# Nanobody mutations at a glutaredoxin surface

A cysteine, the first of the pair that forms the classic glutaredoxin motif, marked the binding site on this target, the glutaredoxin of Oleidesulfovibrio alaskensis. All structures and binding changes described here came from computation, and none was measured in the lab.

Target sequence: MGTQALPCACIVICSGRCYVAGDINPLRKGSTMAENSDVRLYALSTCIHCRKCKEFLEEHSVPFECVYVDMLSGDERSETISFIKKHNPKLSFPTLVIDNGGTVIVGFHKDQIEEALDL

Starting nanobody: QVQLVESGGGLVQAGGSLRLSCAASGFTSGIVAMGWYRQAPGKEREFVAAIILFLGETYYADSVKGRFTISRDNAKNTVYLQMNSLKPEDTAVYYCAVFRGVDTLGTEGADYWGQGTQVTVSS

A model of the two together, with the target as the first chain:
Amino acid sequence: MGTQALPCACIVICSGRCYVAGDINPLRKGSTMAENSDVRLYALSTCIHCRKCKEFLEEHSVPFECVYVDMLSGDERSETISFIKKHNPKLSFPTLVIDNGGTVIVGFHKDQIEEALDL
Amino acid sequence: QVQLVESGGGLVQAGGSLRLSCAASGFTSGIVAMGWYRQAPGKEREFVAAIILFLGETYYADSVKGRFTISRDNAKNTVYLQMNSLKPEDTAVYYCAVFRGVDTLGTEGADYWGQGTQVTVSS
């Protein structure tokens, strides 16, 4: 049972990144867009809406990387902040970036995520 | 419930120092920045200082640069305002402010405001 309490680490990358695997059943209808998208969730570890966004992606078996920006440090944090600001000048959380900026969803918006990932 | 708890205000002679604290709790949305504003009697509330909590980047009004320092305690969602070389014109009610994004820093567009703490600087 992949629980809501899954650590950041189905595959742990230290320093505030984790990868959450999705459902890899290739016969599932309508899963191709989500499985082929580069989905990145930028979050703060203390942000409840960020947690809810993460849970929503998990519920829909979306593979994604979750980046806890408040847990990054050094050059990685600086580069990550610059990237987020390029796509979301408010630097607010959560920020969901799909296909390296092809689609950006600011805040937790289920309907926008469903449309972008064909859920 | 969302709470901002301010402390550290008081009466001080010109040239003196005070340290204000503001602890934030009960926020469901991530706090991105916290800051201080002040309002003197008969004046509009004005920006004093702000800090982006996870980054540590600071911003100051010109009138306080070099005298005031904002800092944070990463573990507590708490910010501090160290006020040195205080002048009578620093007399005001100081308000803690919380921001969920950076686009309104330095404006009156904070997402949440504290109750305020009085700072009085005597000649």

Numbering runs sequentially along each chain, without an antibody scheme. Every mutation was in the binder, and each mutant was made from and compared with the reference, the best design up to that point.

At the start, binder T28 in CDR1 lay against target I48, joined to it by a backbone hydrogen bond. Binder S29 hydrogen-bonded to target H49, and binder V32 met target F93. In CDR2, F54 sat among target L44, V69, D70, I81, L91 and F93, with a backbone hydrogen bond to R77, while binder L55 touched target I81. In CDR3, V102 paired backbones with target K90 and rested on K90 and L91, and binder D103 also touched K90.

## F54->N, L55->A and E57->L

These CDR2 mutations were predicted to strongly disfavor binding. The mutant could not be placed reliably on the target. Polar asparagine and small alanine probably could not replace the large nonpolar side chains covering the patch around target I81. Binder E57 had made no lasting contact.

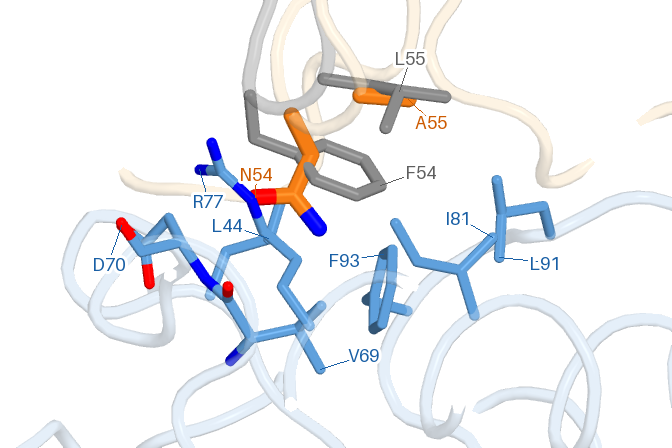
F54->N and L55->A on the earlier pose, with old side chains gray, new ones orange and target L44, V69, D70, R77, I81, L91 and F93 blue. Only one of the repeated predictions is pictured each time, with dashes for its possible hydrogen bonds; some don't hold up in repeat predictions, and the text doesn't count them.

## T28->N and G30->I

Our model suggested that this CDR1 pair greatly hindered recognition of the target. No dependable pose emerged. Asparagine lacked the methyl group that T28 could offer target I48, and isoleucine may have crowded the spot where G30 had grazed target L44 and C47.

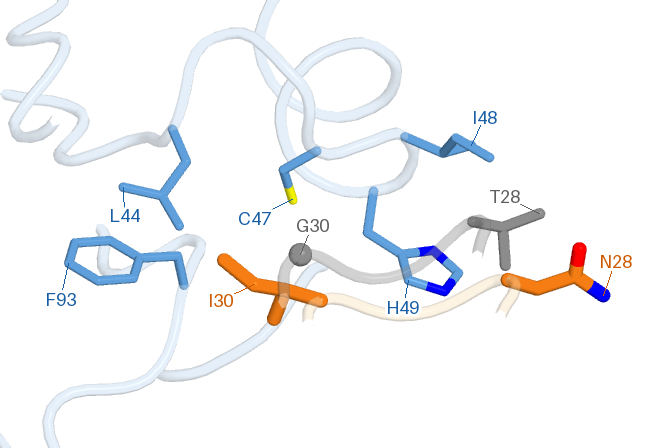
T28->N and G30->I near target L44, C47, I48, H49 and F93.

## F99->H and G106->K

Against the reference, these CDR3 mutations were predicted to make a better binder, and the mutant became the reference. Neither position held a steady target contact before or after. Binder L55 gained a contact with target R77, but the contacts did not explain how either mutation might have helped.

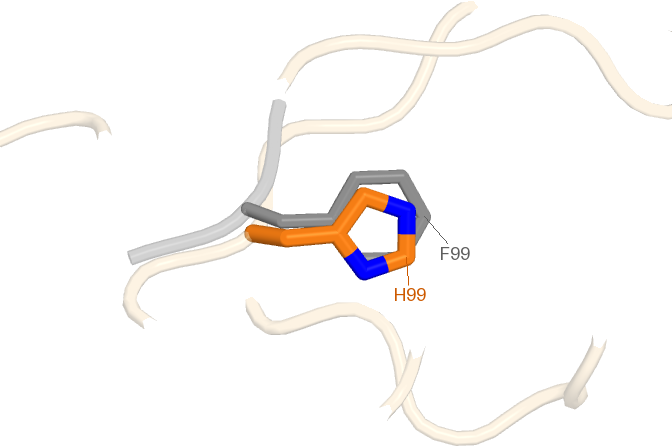
F99->H, with no target residue close enough to draw.

## T28->V, L55->Q and V102->W

The computed binding call for this mutant was a large loss. Its position on the target was uncertain. All three CDRs had changed at a contact: valine removed a hydroxyl beside target I48, glutamine brought a polar group to target I81, and tryptophan may have been too bulky against target K90 and L91.

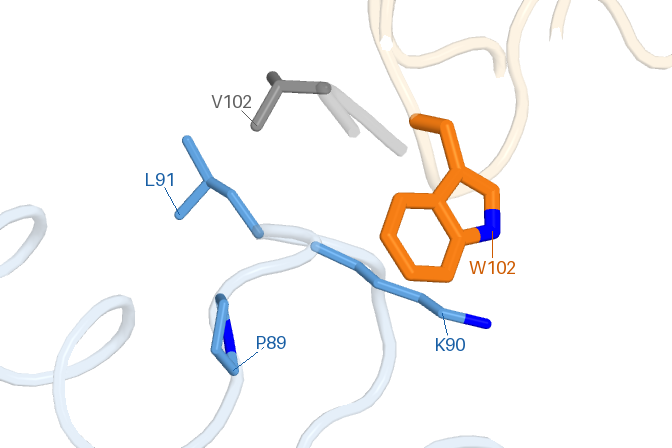
V102->W on the earlier pose, beside target P89, K90 and L91.

## S29->D, V32->A and R100->Y

Relative to the reference, this mutant reduced predicted binding. Binder D29 added a hydrogen bond to target H49, which S29 had only rested against in this reference. However, A32 lost the contact with target F93 and merely brushed L91, and binder V102 lost its packing against target K90. Binder Y100, like the arginine, only skimmed target L91 and S92. The lost nonpolar contacts plausibly outweighed the new bond.

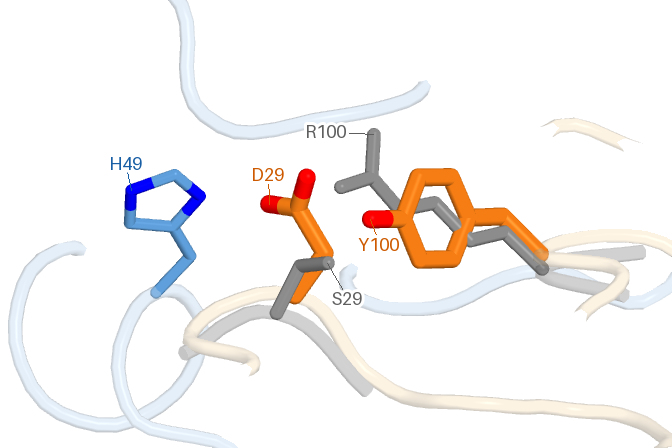
S29->D and R100->Y, shown with target H49.

## T28->L and G30->N

Together, these CDR1 mutations heavily disfavored binding in the model. No reliable pose remained. Leucine may have disturbed the backbone pairing with target I48. Glycine 30, which had grazed target C47, might have been needed for its small size or flexibility, though it was never changed alone.

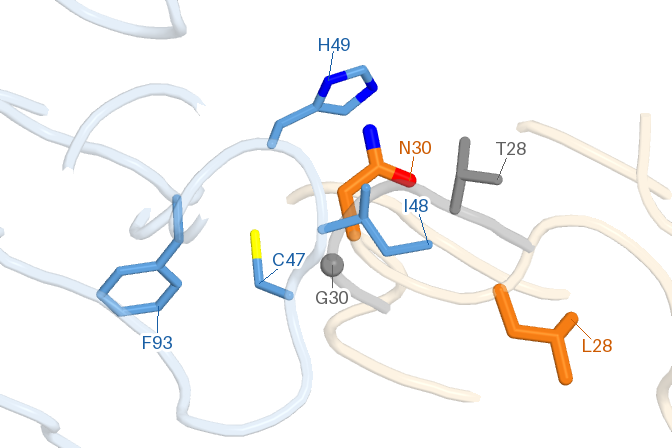
G30->N and T28->L near target C47, I48, H49 and F93.

## S29->Q, G101->Y and V102->K

Our model suggested that these mutations sharply hindered recognition. The binder found no convincing placement. Glutamine lengthened the side chain facing target H49, and tyrosine added bulk where glycine had skimmed target K90, L91 and S92. Lysine replaced a nonpolar contact with a positive charge beside K90, inviting repulsion.

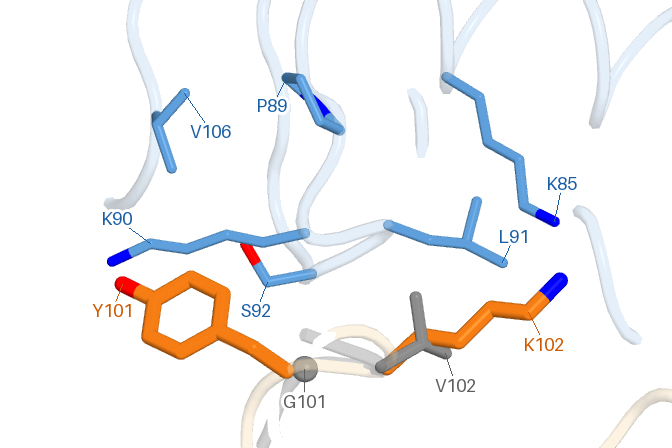
V102->K and G101->Y on the earlier pose, near target K85, P89, K90, L91 and S92.

## S29->T and D103->Y

This pair was predicted to leave a much poorer binder than the reference. The pose became unreliable. Threonine added a branch next to target H49, while tyrosine removed a negative charge that had probably complemented target K90. Either could have been responsible.

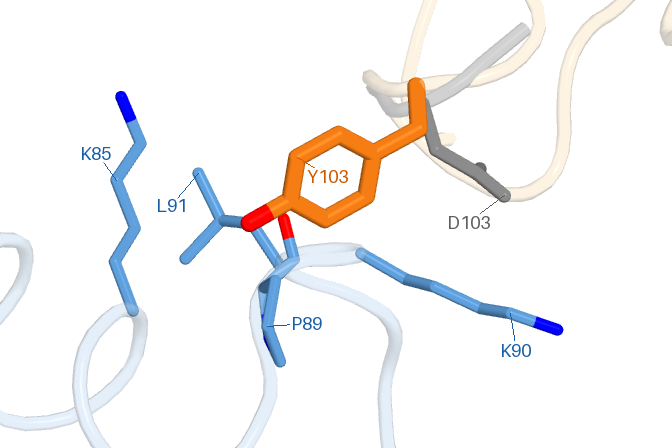
D103->Y on the earlier pose, near target K85, P89, K90 and L91.

## V102->A and D103->N

The modelled binding call for these CDR3 mutations was a steep loss. No trustworthy pose was found. Alanine offered less surface to target K90 and L91, and asparagine kept the shape of aspartate without its charge. Since both mutations were modest, this loop contact appeared sensitive.

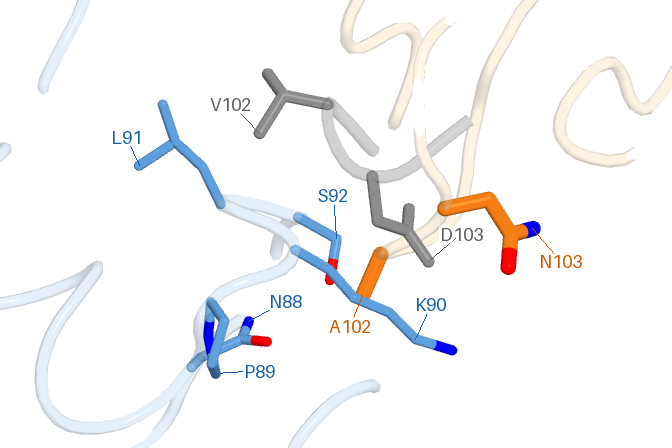
V102->A and D103->N on the earlier pose, along target N88 to S92.

## T28->L, L55->I and L105->I

This mutant lowered predicted binding relative to the reference. Binder L28 lost both the backbone bond and the packing with target I48. Binder F27 and S29 touched I48 instead, with S29 hydrogen-bonding to its backbone, apparently without fully compensating. Binder I55 kept the contacts with target R77 and I81, and position 105 still had no steady partner.

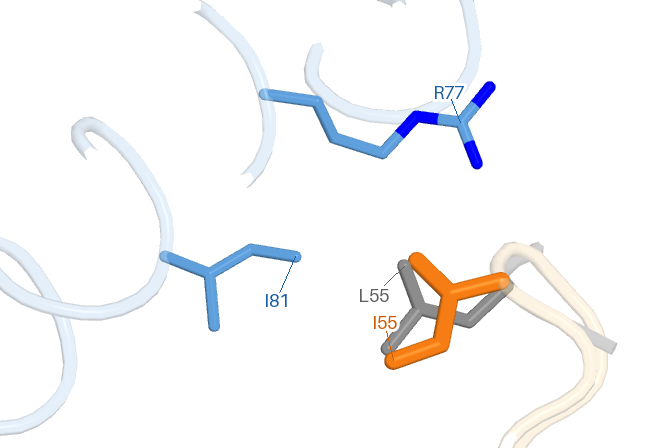
L55->I beside target R77 and I81.

## T28->D, S29->L and G101->Y

These mutations were computed to strongly disfavor binding. The model could not settle on a pose. Aspartate brought charge to nonpolar target I48, leucine removed a potential hydrogen-bonding partner for target H49, and tyrosine again enlarged a CDR3 glycine close to the target. Their effects could not be separated.

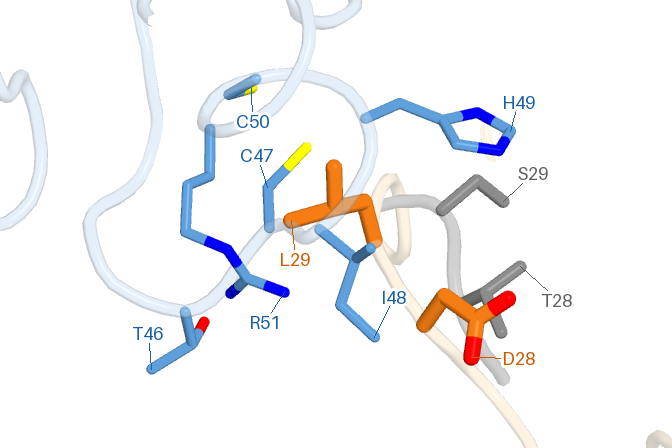
T28->D and S29->L on the earlier pose, along target T46 to R51.

## G30->T, R100->Q and D103->N

Our model suggested that this combination severely hindered recognition. The pose was again uncertain. Threonine may have crowded target C47, and asparagine removed the charge beside target K90. Binder R100 had made only glancing contact with target L91 and S92, so it was a less obvious cause.

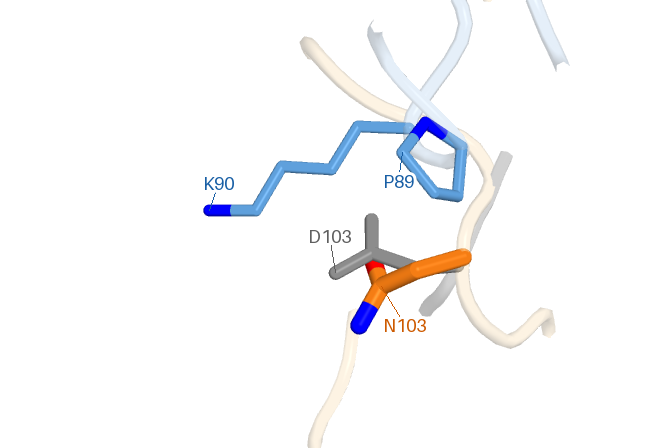
D103->N on the earlier pose, beside target P89 and K90.

## T28->I, S29->D and L105->I

Against the reference, this mutant was predicted to bind better, and it became the new reference. Binder I28 gave up the contacts with target I48, which binder F27 now touched. Where S29 had only rested on target H49, D29 lay against C47, I48 and H49 and hydrogen-bonded to the H49 side chain and the backbone of I48 and H49. A carboxylate suits the exposed backbone amides at the start of a helix, making D29 the likeliest contributor. Binder I105 had no lasting contact.

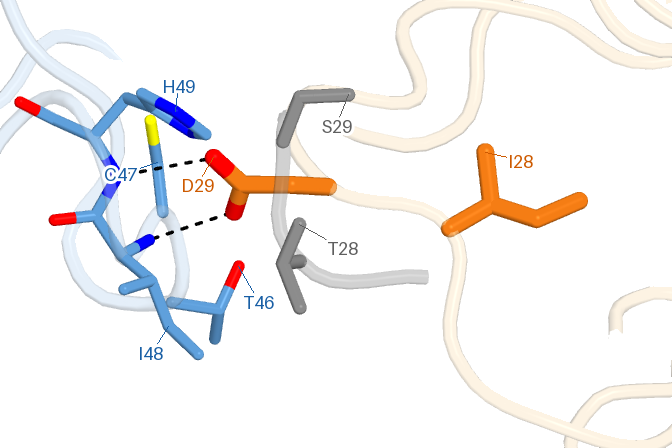
S29->D and T28->I near target T46, C47, I48 and H49.

## D29->I and L55->V

The predicted binding call for this pair was a large loss. Binder I29 lost the aspartate's hydrogen bonds and only grazed target I48. The shorter V55 lost target R77 and scarcely reached I81. Both CDR1 and CDR2 therefore seemed to have loosened.

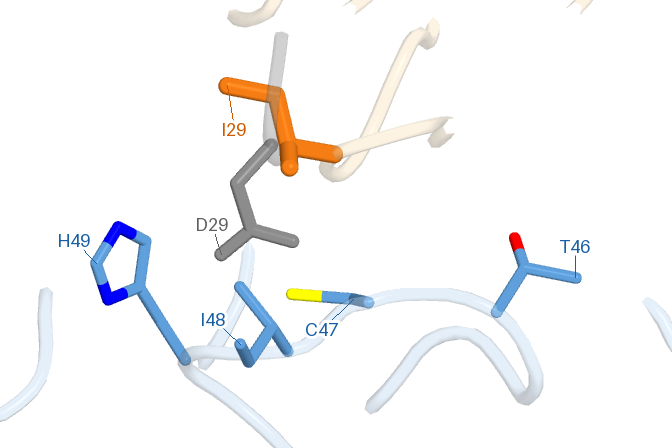
D29->I near target T46, C47, I48 and H49.

## F27->Y, D29->G and L55->I

Relative to the reference, these mutations greatly reduced modelled binding. Binder Y27 still met target I48, and I55 still met target R77 and I81. Binder G29, however, lost the hydrogen bonds to target I48 and H49 and only brushed L44, T46 and C47. This pointed to the missing carboxylate as the probable cause.

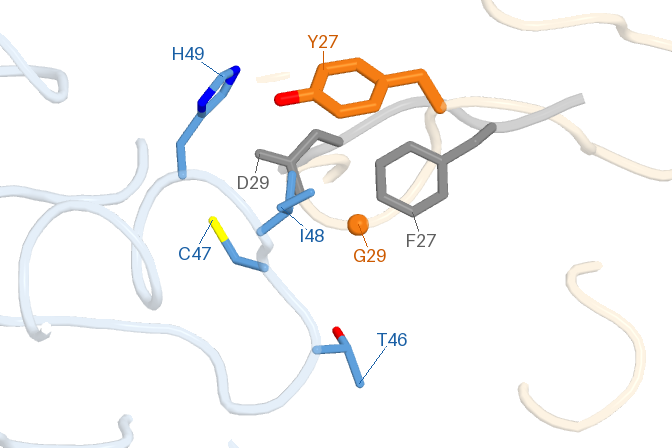
D29->G and F27->Y near target T46, C47, I48 and H49.

## F54->M and L55->V

These CDR2 mutations disfavored binding in the prediction. Binder M54 kept most of the phenylalanine's contacts and the backbone bond to target R77, gaining I81 but losing L91. Binder V55 retained target I81 but lost R77, and binder D29 lost its bond to the backbone of target H49. The smaller pair may have filled the nonpolar patch less completely.

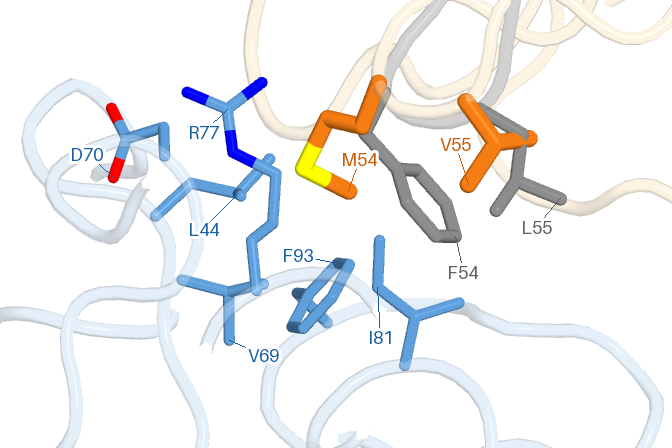
F54->M and L55->V, with the old binder laid onto the new pose, among target L44, V69, D70, R77, I81 and F93.

## I28->T and R100->Y

Our model suggested that this pair enhanced recognition, and it was carried forward. Unlike I28, the restored T28 lay against target I48 and formed backbone hydrogen bonds with I48 and H49. In exchange, binder F27 left I48, and binder D29 lost its C47 contact and its bond to the I48 backbone. Binder Y100 added a glancing contact with target F93 to those with L91 and S92. The backbone pairing seemed the likelier benefit, though neither mutation was tested alone.

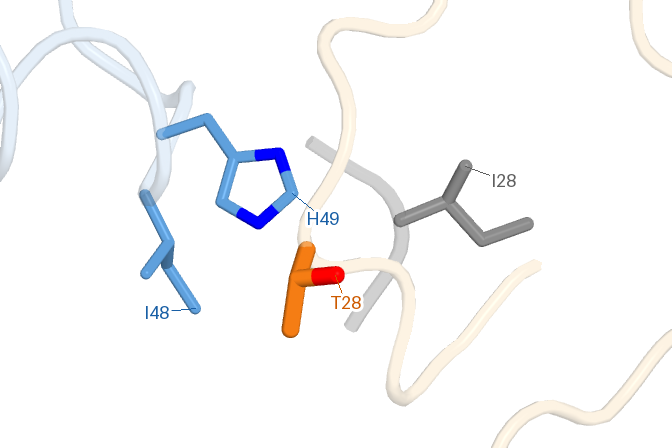
I28->T, with the old binder laid onto the new pose, beside target I48 and H49.

## The resulting design

That last mutant was the best overall, carrying S29->D, F99->H, R100->Y, L105->I and G106->K. It was predicted to bind far better than the starting nanobody, with moderate confidence in its interface.

Final sequence: QVQLVESGGGLVQAGGSLRLSCAASGFTDGIVAMGWYRQAPGKEREFVAAIILFLGETYYADSVKGRFTISRDNAKNTVYLQMNSLKPEDTAVYYCAVHYGVDTIKTEGADYWGQGTQVTVSS

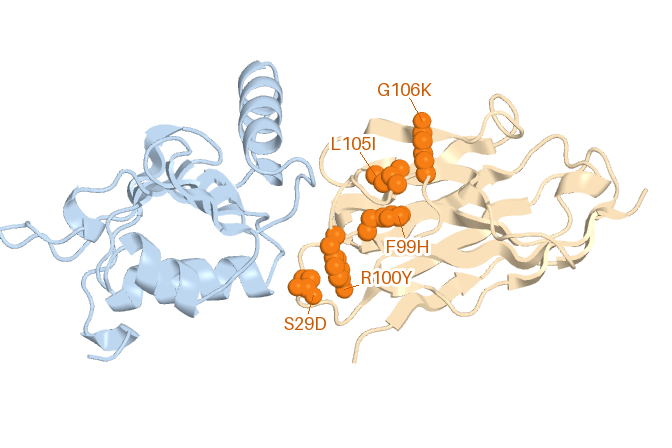
The final complex, with the target pale blue, the binder pale orange and side chains that differ from the start as orange spheres.

## What the target wanted

At target I48 and H49, the predictions favored binder T28 for backbone pairing and D29 for hydrogen bonding. Threonine was dispensable in a design that had D29, whereas mutants that replaced D29 with isoleucine or glycine fared much worse.

On the nonpolar patch around target L44, V69, I81, L91 and F93, they favored large hydrophobic side chains at binder F54 and L55, with V32 against F93. The earlier mutant combining D29 and Y100 differed from the final design only in having A32 and L105, which cast suspicion on shrinking V32.

At target K90 and L91, they favored the compact, nonpolar V102 beside the acidic D103. Every mutant that altered either residue, or enlarged binder G30 or G101, lost its reliable pose. Those mutations always came with others, so the individual preferences remained inferences, but the predictions argued against bulk at the glycines, smaller or polar residues at 54 and 55, and removing the charge at 103.